User: The target is dihydroneopterin aldolase from Burkholderiales.

Target sequence: MLPAFRFQPPATPADKGTRSSQVLGLQRPAKPDLLLIRKLALPARIGVYDWEQEAPQPIVLDLCFEPPASPASVTDRLEDTVDYAQVVARLREIALAEPKQLVEAMAHRMAEVLMEEFDARWVSLELVKTAPIPGSEVGIRIERQR

Starting minibinder: MSPEERERAYQAFKRRFDRFYERYTREHPGADYFDVLLAMYKELESPLDAELLDEGAIRAWQERRAAAQQ

Folding the sequences together gives this model.
């Protein structure tokens, strides 16, 4: 095994970040609270091959998102927060009723729903399925914001 | 819930699913397995039932895949 070499790829000119200036002497904005759903296994209609779509294939979702502003941390009332059961039910419906060939397409659709129907301001979602090649898994991680 | 309690709940749920499947396919000729799944999700009474239905669909897929690989 060769010794580790720290590779620094060339800077990409298309996406210039300003993150370093916000560290040096600027007041940092408070980070928003995020809601988490991890290790959510759902049956899904996904894959490019006919045999992949003959029966529900398990996918595993790991997601977090910034909910709309809410007094739930003060009121301790269910109606003042995002209903996790409804989020899961909606993702399940997408997975089964809206078949996709590509993990990218299903993840994109799920993030759209979180932003449009649950008013998520920011979404990070990872979707993994069993690959057609034995012993492997394939997936995508996406980030979206409004 | 212990693993033993969850397995008992799963087996009881599976019997409910099998009866639902038989009734639904009788009432809707031409319905496929996915139609039945979507319909049953709409009639579930608890989040635990939805989790058990998820698990049942996934177990069935795992069994088919294992049989195909022997």
């Amino acid at each position: 095994m060769l010794p580790a070499f720290r590779f620094q790829p060339p800077a990409t000119p298309a996406d210039k970040g300003t993150r370093s200036s916000q560290v040096l002497g600027l007041q940092r904005p408070a980070k928003p609270d995020l809601l988490l759903i991890r290790k959510l296994a759902l049956p899904a209609r996904i894959g490019v091959y006919d045999w992949e779509q003959e029966a529900p294939q398990p996918i595993v979702l790991d997601l977090c998102f910034e909910p709309p502003a809410s007094p739930a941390s003060v009121t301790d009332r269910l109606e003042d927060t995002v209903d996790y059961a409804q989020v899961v039910a909606r993702l399940r419906e997408i997975a089964l009723a809206e078949p996709k060939q590509l993990v990218e397409a299903m993840a994109h659709r799920m993030a759209e729903v979180l932003m449009e129907e649950f008013d998520a301001r920011w979404v990070s979602l990872e979707l993994v399925k069993t690959a057609p090649i034995p012993g492997s898994e394939v997936g995508i991680r996406i980030e979206r914001q409004r | 819930m212990s693993p033993e309690e969850r397995e008992r709940a799963y087996q009881a749920f599976k019997r409910r699913f099998d009866r639902f499947y038989e009734r639904y396919t009788r009432e809707h000729p031409g319905a496929d397995y996915f139609d039945v799944l979507l319909a049953m999700y709409k009639e579930l009474e608890s989040p635990l039932d939805a989790e058990l239905l998820d698990e049942g669909a996934i177990r069935a897929w795992q069994e088919r895949r294992a049989a195909a690989q022997q």

Model: All structures and outcomes here are computed predictions, with nothing measured in a lab.

User: The binder's Phe34, in helix 2, rests on the target's Arg45, Glu54, Ala55, Pro56 and Leu96. By your best estimate, does F34Y strengthen, weaken or preserve binding?

Model: Weakens it greatly, by this estimate, so the starting design remains the reference. The mutant has no reliable placement. The added hydroxyl may be hard to accommodate where the ring meets the target.

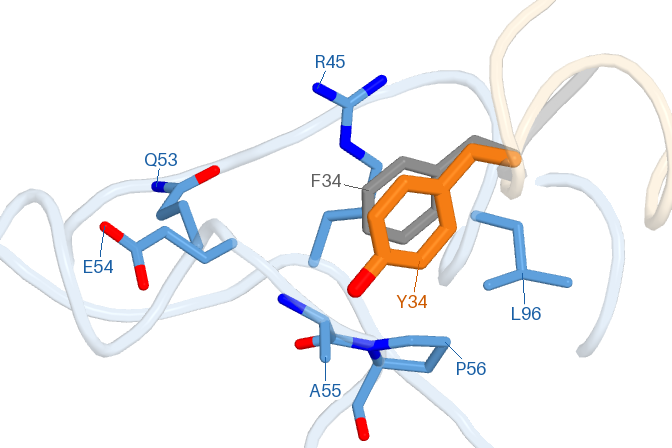
F34Y, with the old side chain gray, the new one orange, and target residues including Arg45, Pro56 and Leu96 blue. Throughout, dashed lines are the polar contacts of just the one model drawn; the text counts only contacts that most of the models share.

User: Tyr41, on the same binder helix, lies against the target's Arg92 and Leu96. Is complex formation favoured or disfavoured by Y41D?

Model: Strongly disfavoured in the prediction, and the swap is dropped. No dependable complex emerges. Aspartate is probably too short and polar to replace the ring against Leu96.

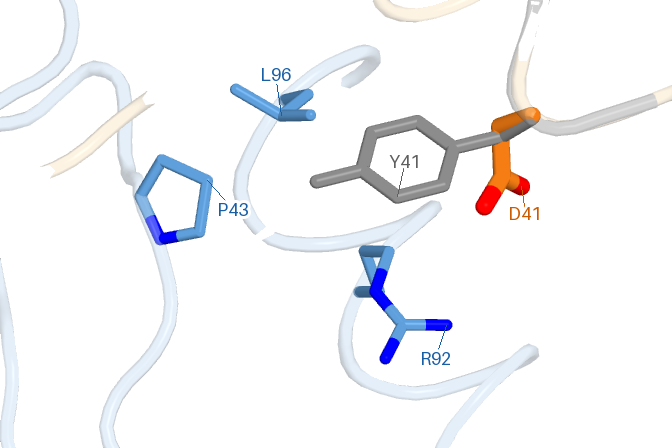
Y41D beside the target's Pro43, Arg92 and Leu96.

User: The binder's Arg23, in helix 1, makes no lasting contact with the target. What does R23E do to binding?

Model: It enhances predicted binding, and this mutant becomes the reference. Glu23 also lacks a steady contact, but the binder's Arg65 gains hydrogen bonds to the target backbone at Ala131 and Pro132. The charge reversal presumably acts indirectly.

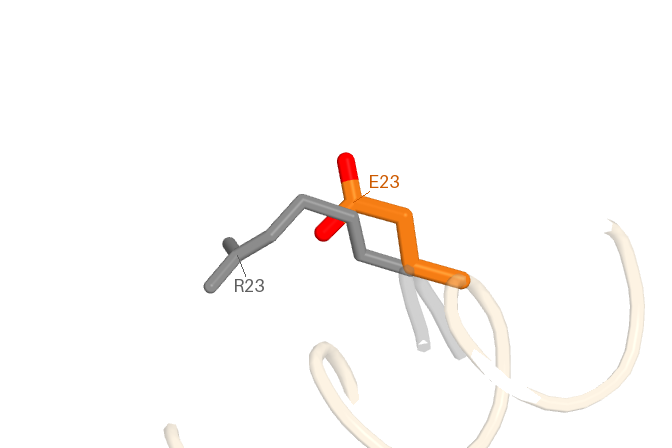
R23E, with no target residue near enough to draw.

User: The binder's Ala60, in helix 3, has no consistent partner on the target. Tell me whether A60F affects binding.

Model: It seems to: modelled binding improves, and A60F joins R23E in the reference. The ring meets the target's Ala55 and Pro56, probably covering nonpolar loop surface beyond alanine's reach. The binder's Arg64 forms a salt bridge with the target's Glu54, while the binder's Arg65 loses its hydrogen bonds.

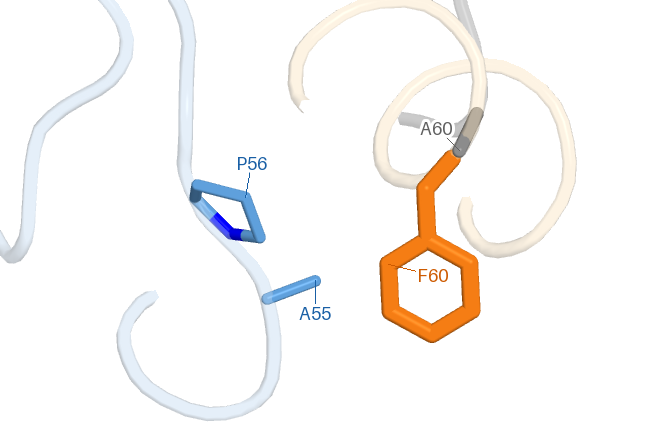
A60F with the target's Ala55 and Pro56.

User: The binder's Leu37, in helix 2, touches the target's Pro56 and Leu96. Does L37K raise, lower or preserve binding?

Model: It lowers predicted binding sharply, so leucine stays. The mutant cannot be placed with confidence, likely because lysine brings a charge between two nonpolar side chains.

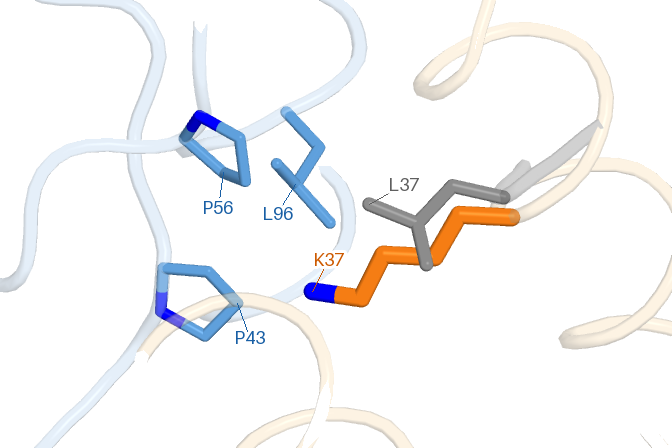
L37K near the target's Pro43, Pro56 and Leu96.

User: The binder's Phe34 now contacts the target's Arg45 and Gln53 through Pro56, while its Leu37 spans the target's Pro56 and Leu96. Does F34T/L37I cost any binding?

Model: Yes, some is predicted to be lost, and neither swap is kept. Thr34 touches the target's Arg45 and Leu96, and Ile37 only Leu96. Both positions let go of Pro56, as do the binder's Ala57 and Phe60. Uncovering that proline may be the cost, though the two swaps cannot be separated.

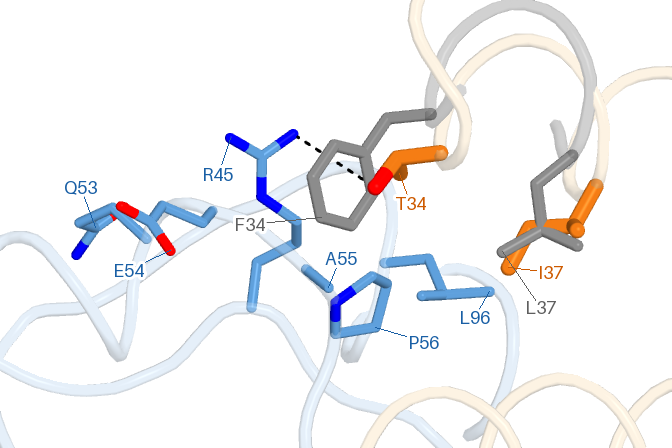
F34T/L37I among the target's Arg45, Pro56 and Leu96.

User: Would you estimate that L37F strengthens, weakens or preserves binding, given the leucine's contacts with the target's Pro56 and Leu96?

Model: Weakens it considerably, by this estimate, and the reference stands. Phe37 loses Pro56 and only grazes Leu96. The rigid ring probably fits poorly, so being hydrophobic is not enough here.

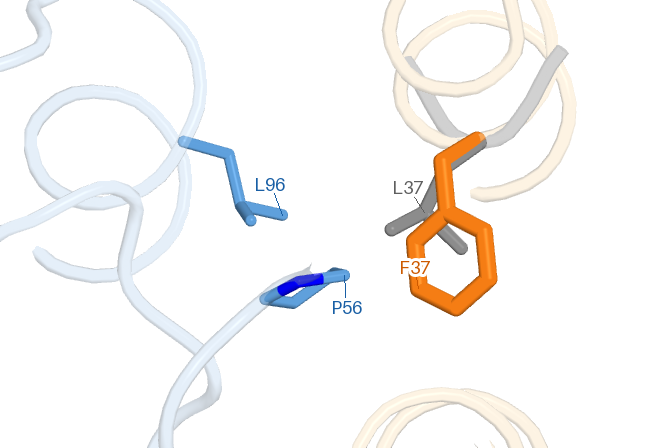
L37F with the target's Pro56 and Leu96.

User: F34M replaces the binder's ring against the target's Arg45 and Gln53 through Pro56. Is complex formation favoured or disfavoured?

Model: Disfavoured, as computed, so the swap is set aside. Met34 keeps the target's Arg45, Ala55 and Pro56 but loses Gln53 and Glu54, and the binder's Phe60 slips off Pro56. A flexible chain may hold this patch less firmly.

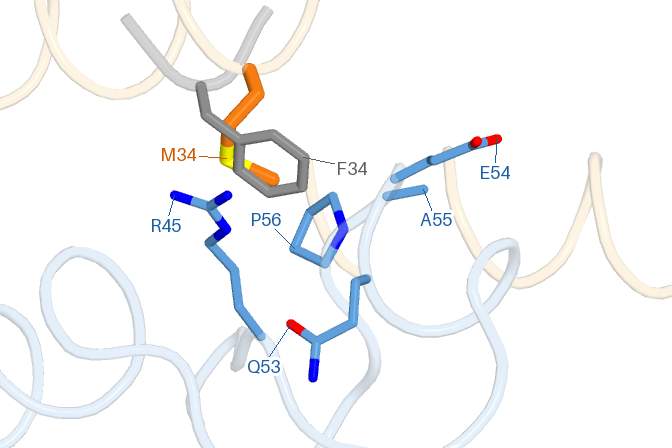
F34M beside the target's Arg45 and Gln53 through Pro56.

User: The binder's Leu38, in helix 2, sits against Leu96 and Ala97 on a target helix. Explain what L38I does to binding.

Model: It impairs predicted binding, and Leu38 stays. Isoleucine keeps both partners, but the binder's Ile58 and Trp61 lose the target's Pro43 and Ala131, respectively. Branching nearer the backbone may shift how the binder sits.

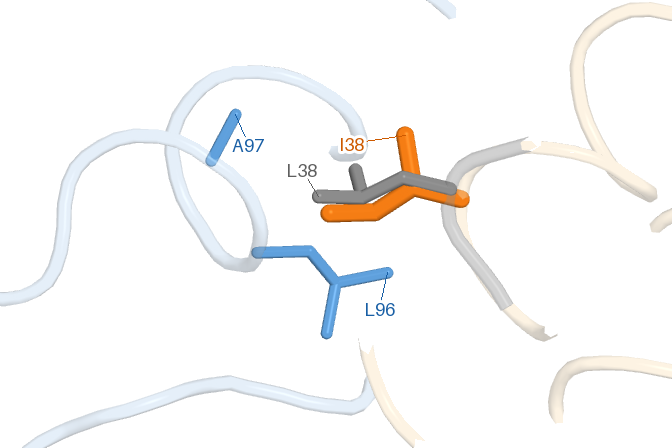
L38I with the target's Leu96 and Ala97.

User: In binder helix 3, Ala50 brushes the target's Arg92, and Phe60 covers the target's Ala55 and Pro56. Does A50F/F60W affect binding?

Model: It seems to: computed binding weakens, and both swaps are discarded. Phe50 still only brushes Arg92, and Trp60 keeps the same partners. Elsewhere the binder gains contacts with the target's Trp51, Ala55 and Glu93 and loses others with Pro43 and Ala131. These mixed changes do not explain the decline.

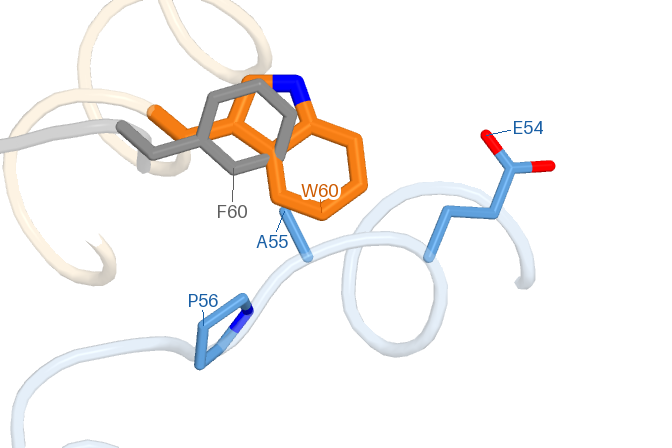
F60W near the target's Glu54, Ala55 and Pro56.

User: L37V shortens the binder side chain that meets the target's Pro56 and Leu96. Indicate whether it raises, lowers or preserves binding.

Model: Lowers it, in the prediction, leaving the reference unchanged. Val37 misses Pro56 and hardly reaches Leu96. Leucine's length and shape seem suited to bridging the two.

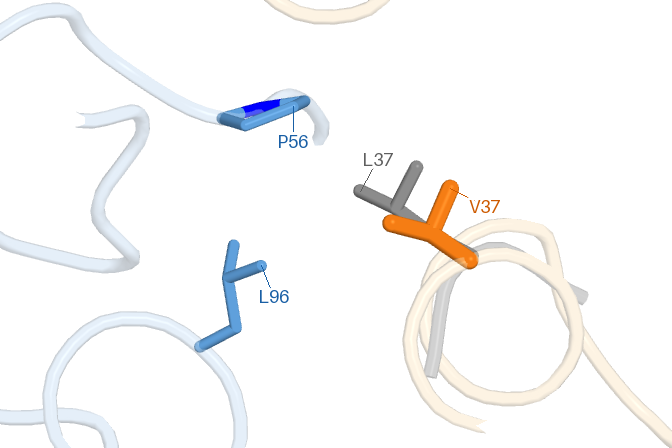
L37V beside the target's Pro56 and Leu96.

User: Does F34R cost anything, given that the binder's Phe34 lies along the target's Arg45 and Gln53 through Pro56?

Model: Yes, a large loss of binding is predicted, and the swap is dropped. Arg34 touches the target's Pro56 and hydrogen bonds to the Gln53 backbone, but it sits close to the target's Arg45. Repulsion between the positive charges probably outweighs the new bond.

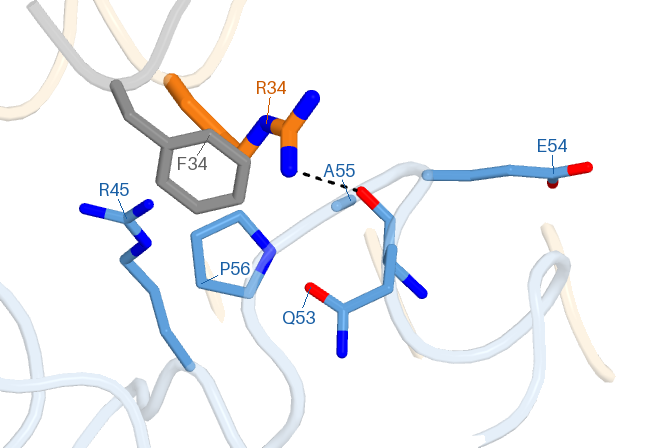
F34R with the target's Arg45, Gln53 and Pro56.

User: The binder's Leu37 and Tyr41 share the target's Leu96, and touch its Pro56 and Arg92, respectively. What is your best estimate for L37R/Y41F?

Model: Binding weakens greatly, by this estimate, and neither swap carries forward. There is no trustworthy bound arrangement. A charge at position 37 is a plausible cause, as with lysine, but the effect of Y41F alone is unknown.

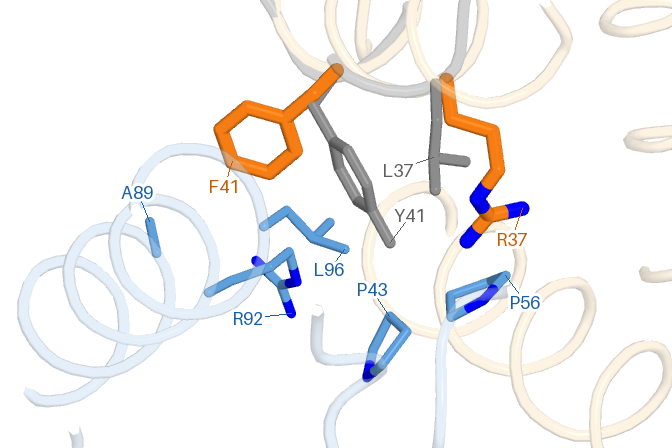
L37R/Y41F among the target's Pro56, Arg92 and Leu96.

User: Y41E puts an acid where the binder's tyrosine meets the target's Arg92 and Leu96. Does that favour or disfavour the complex?

Model: It heavily disfavours the modelled complex, so Tyr41 stays. Glu41 forms a salt bridge with Arg92 but gives up Leu96, and binder helix 3 loses contacts with the target's Pro43 and Pro58. Pairing charges apparently cannot replace the ring's packing.

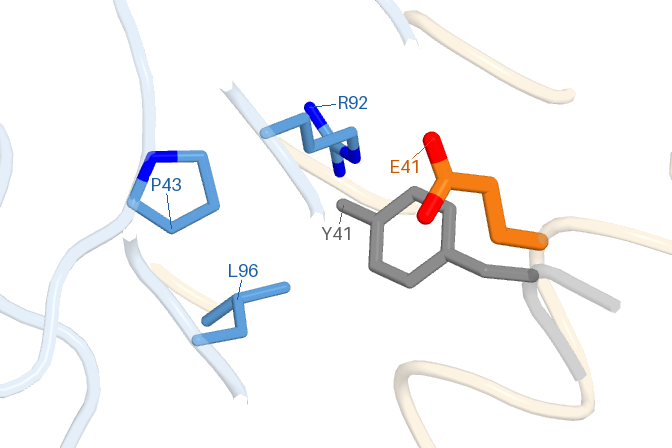
Y41E near the target's Pro43, Arg92 and Leu96.

User: The binder's Ile58, in helix 3, rests on Pro43 and Pro58 in the target's strands. What does I58V do to binding?

Model: It enhances predicted binding and enters the reference. Val58 only skims Pro58, so its own contacts do not explain the gain. The binder may settle differently: its Leu38 reaches the target's Glu93, its Arg64 meets Ala55, and its Arg65 hydrogen bonds to the target backbone at Thr130.

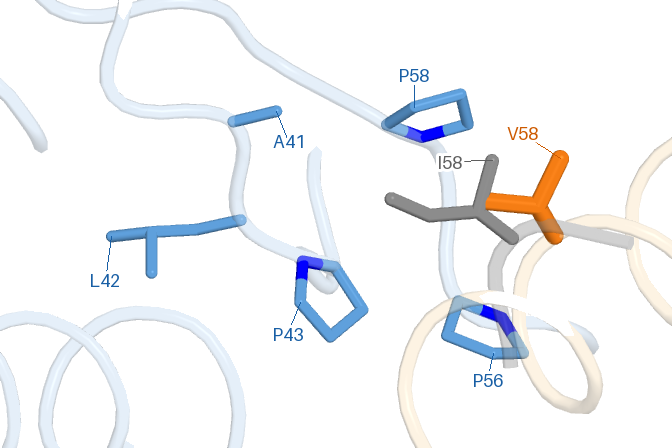
I58V with the target's Ala41, Leu42, Pro43 and Pro58.

User: The binder's Phe34 now touches the target's Arg45 and Glu54 through Pro56, while Val58 just reaches the target's Pro58. Tell me whether F34V/V58F affects binding.

Model: It seems to: predicted binding improves, and the reference takes both swaps. Val34 contacts the target's Arg45, Pro56 and Leu96, while Phe58 spreads over its Ala41, Leu42, Pro43 and Pro58. This nonpolar packing may offset the binder's Leu37, Ala57 and Phe60 leaving Pro56, but neither swap can be credited alone.

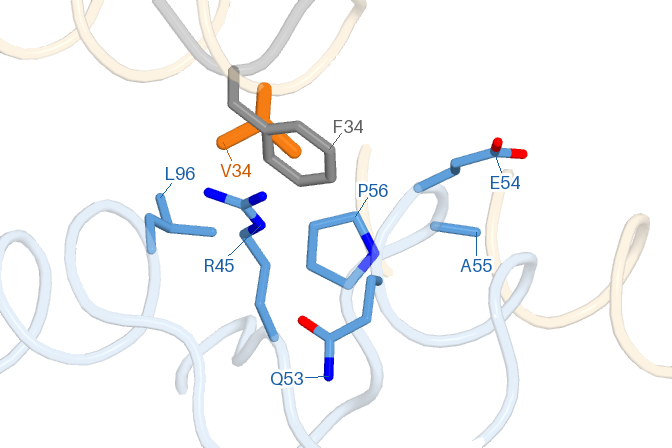
F34V beside the target's Arg45, Pro56 and Leu96.

User: The binder's Ala50 makes only glancing contact with the target's Arg92. Does A50Y raise, lower or preserve binding?

Model: Roughly preserves it, as modelled, and the reference keeps alanine. Tyr50 scarcely meets Arg92 either, which suggests that this position lies at the rim of the interface.

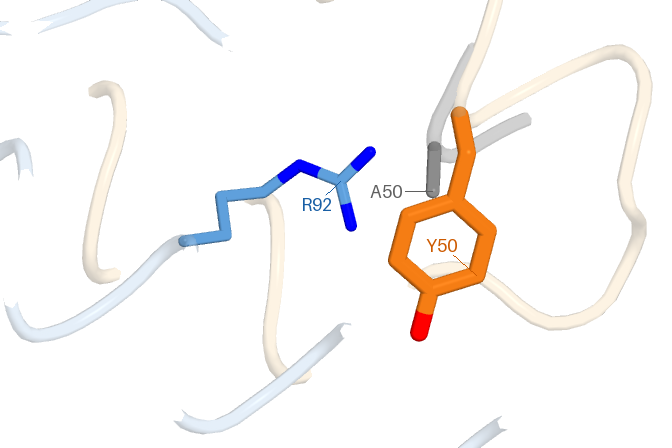
A50Y with the target's Arg92.

User: The binder's Tyr41 lies against the target's Arg92 and Leu96, and its Phe58 covers the target's Ala41 through Pro43 and Pro58. Does Y41L/F58V cost any binding?

Model: Yes, the expected loss is large, and both rings stay. Leu41 retains only Arg92 and Val58 only Pro58, while the binder's Val34 also loses the target's Leu96. Thinner packing is the likely cause. Valine at 58 does well in an earlier mutant, which casts suspicion on Y41L without isolating it.

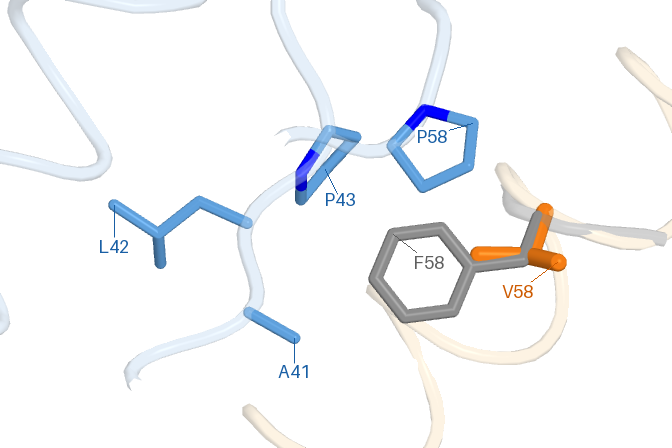
F58V near the target's Ala41, Leu42, Pro43 and Pro58.

User: Which design comes out best overall?

Model: The one carrying R23E/F34V/I58F/A60F. It is predicted to bind far better than the start, with a confidently modelled interface.

Its sequence: MSPEERERAYQAFKRRFDRFYEEYTREHPGADYVDVLLAMYKELESPLDAELLDEGAFRFWQERRAAAQQ

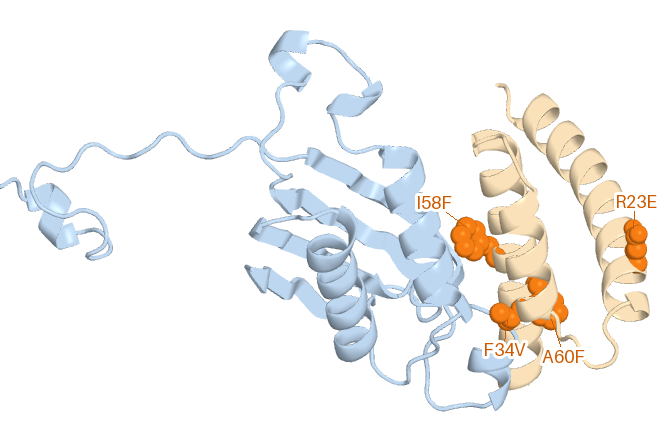
The whole final complex, with the target pale blue, the binder pale orange and side chains that differ from the start as orange spheres.

User: What does this target want from a binder?

Model: The predictions favour closely fitted nonpolar packing over the target's Leu96, Pro43, Pro56 and Pro58. On binder helix 2, that means leucine at 37 and 38 and tyrosine at 41. Position 34 suits phenylalanine, or valine when paired with Phe58.

On binder helix 3, they favour phenylalanine at 60 against the target's Ala55 loop, and a nonpolar residue at 58 facing its strands. The binder's Trp61 packs on the target's Pro56 through Pro58, and the binder's Asp54 and Arg64 form salt bridges with the target's Arg92 and Glu54, respectively, though no swap tests these. Away from the interface, glutamate is preferred to arginine at binder position 23.

The predictions argue against charges at binder positions 34, 37 and 41, tyrosine or methionine at 34, and reshaping either leucine, even with another hydrophobic side chain.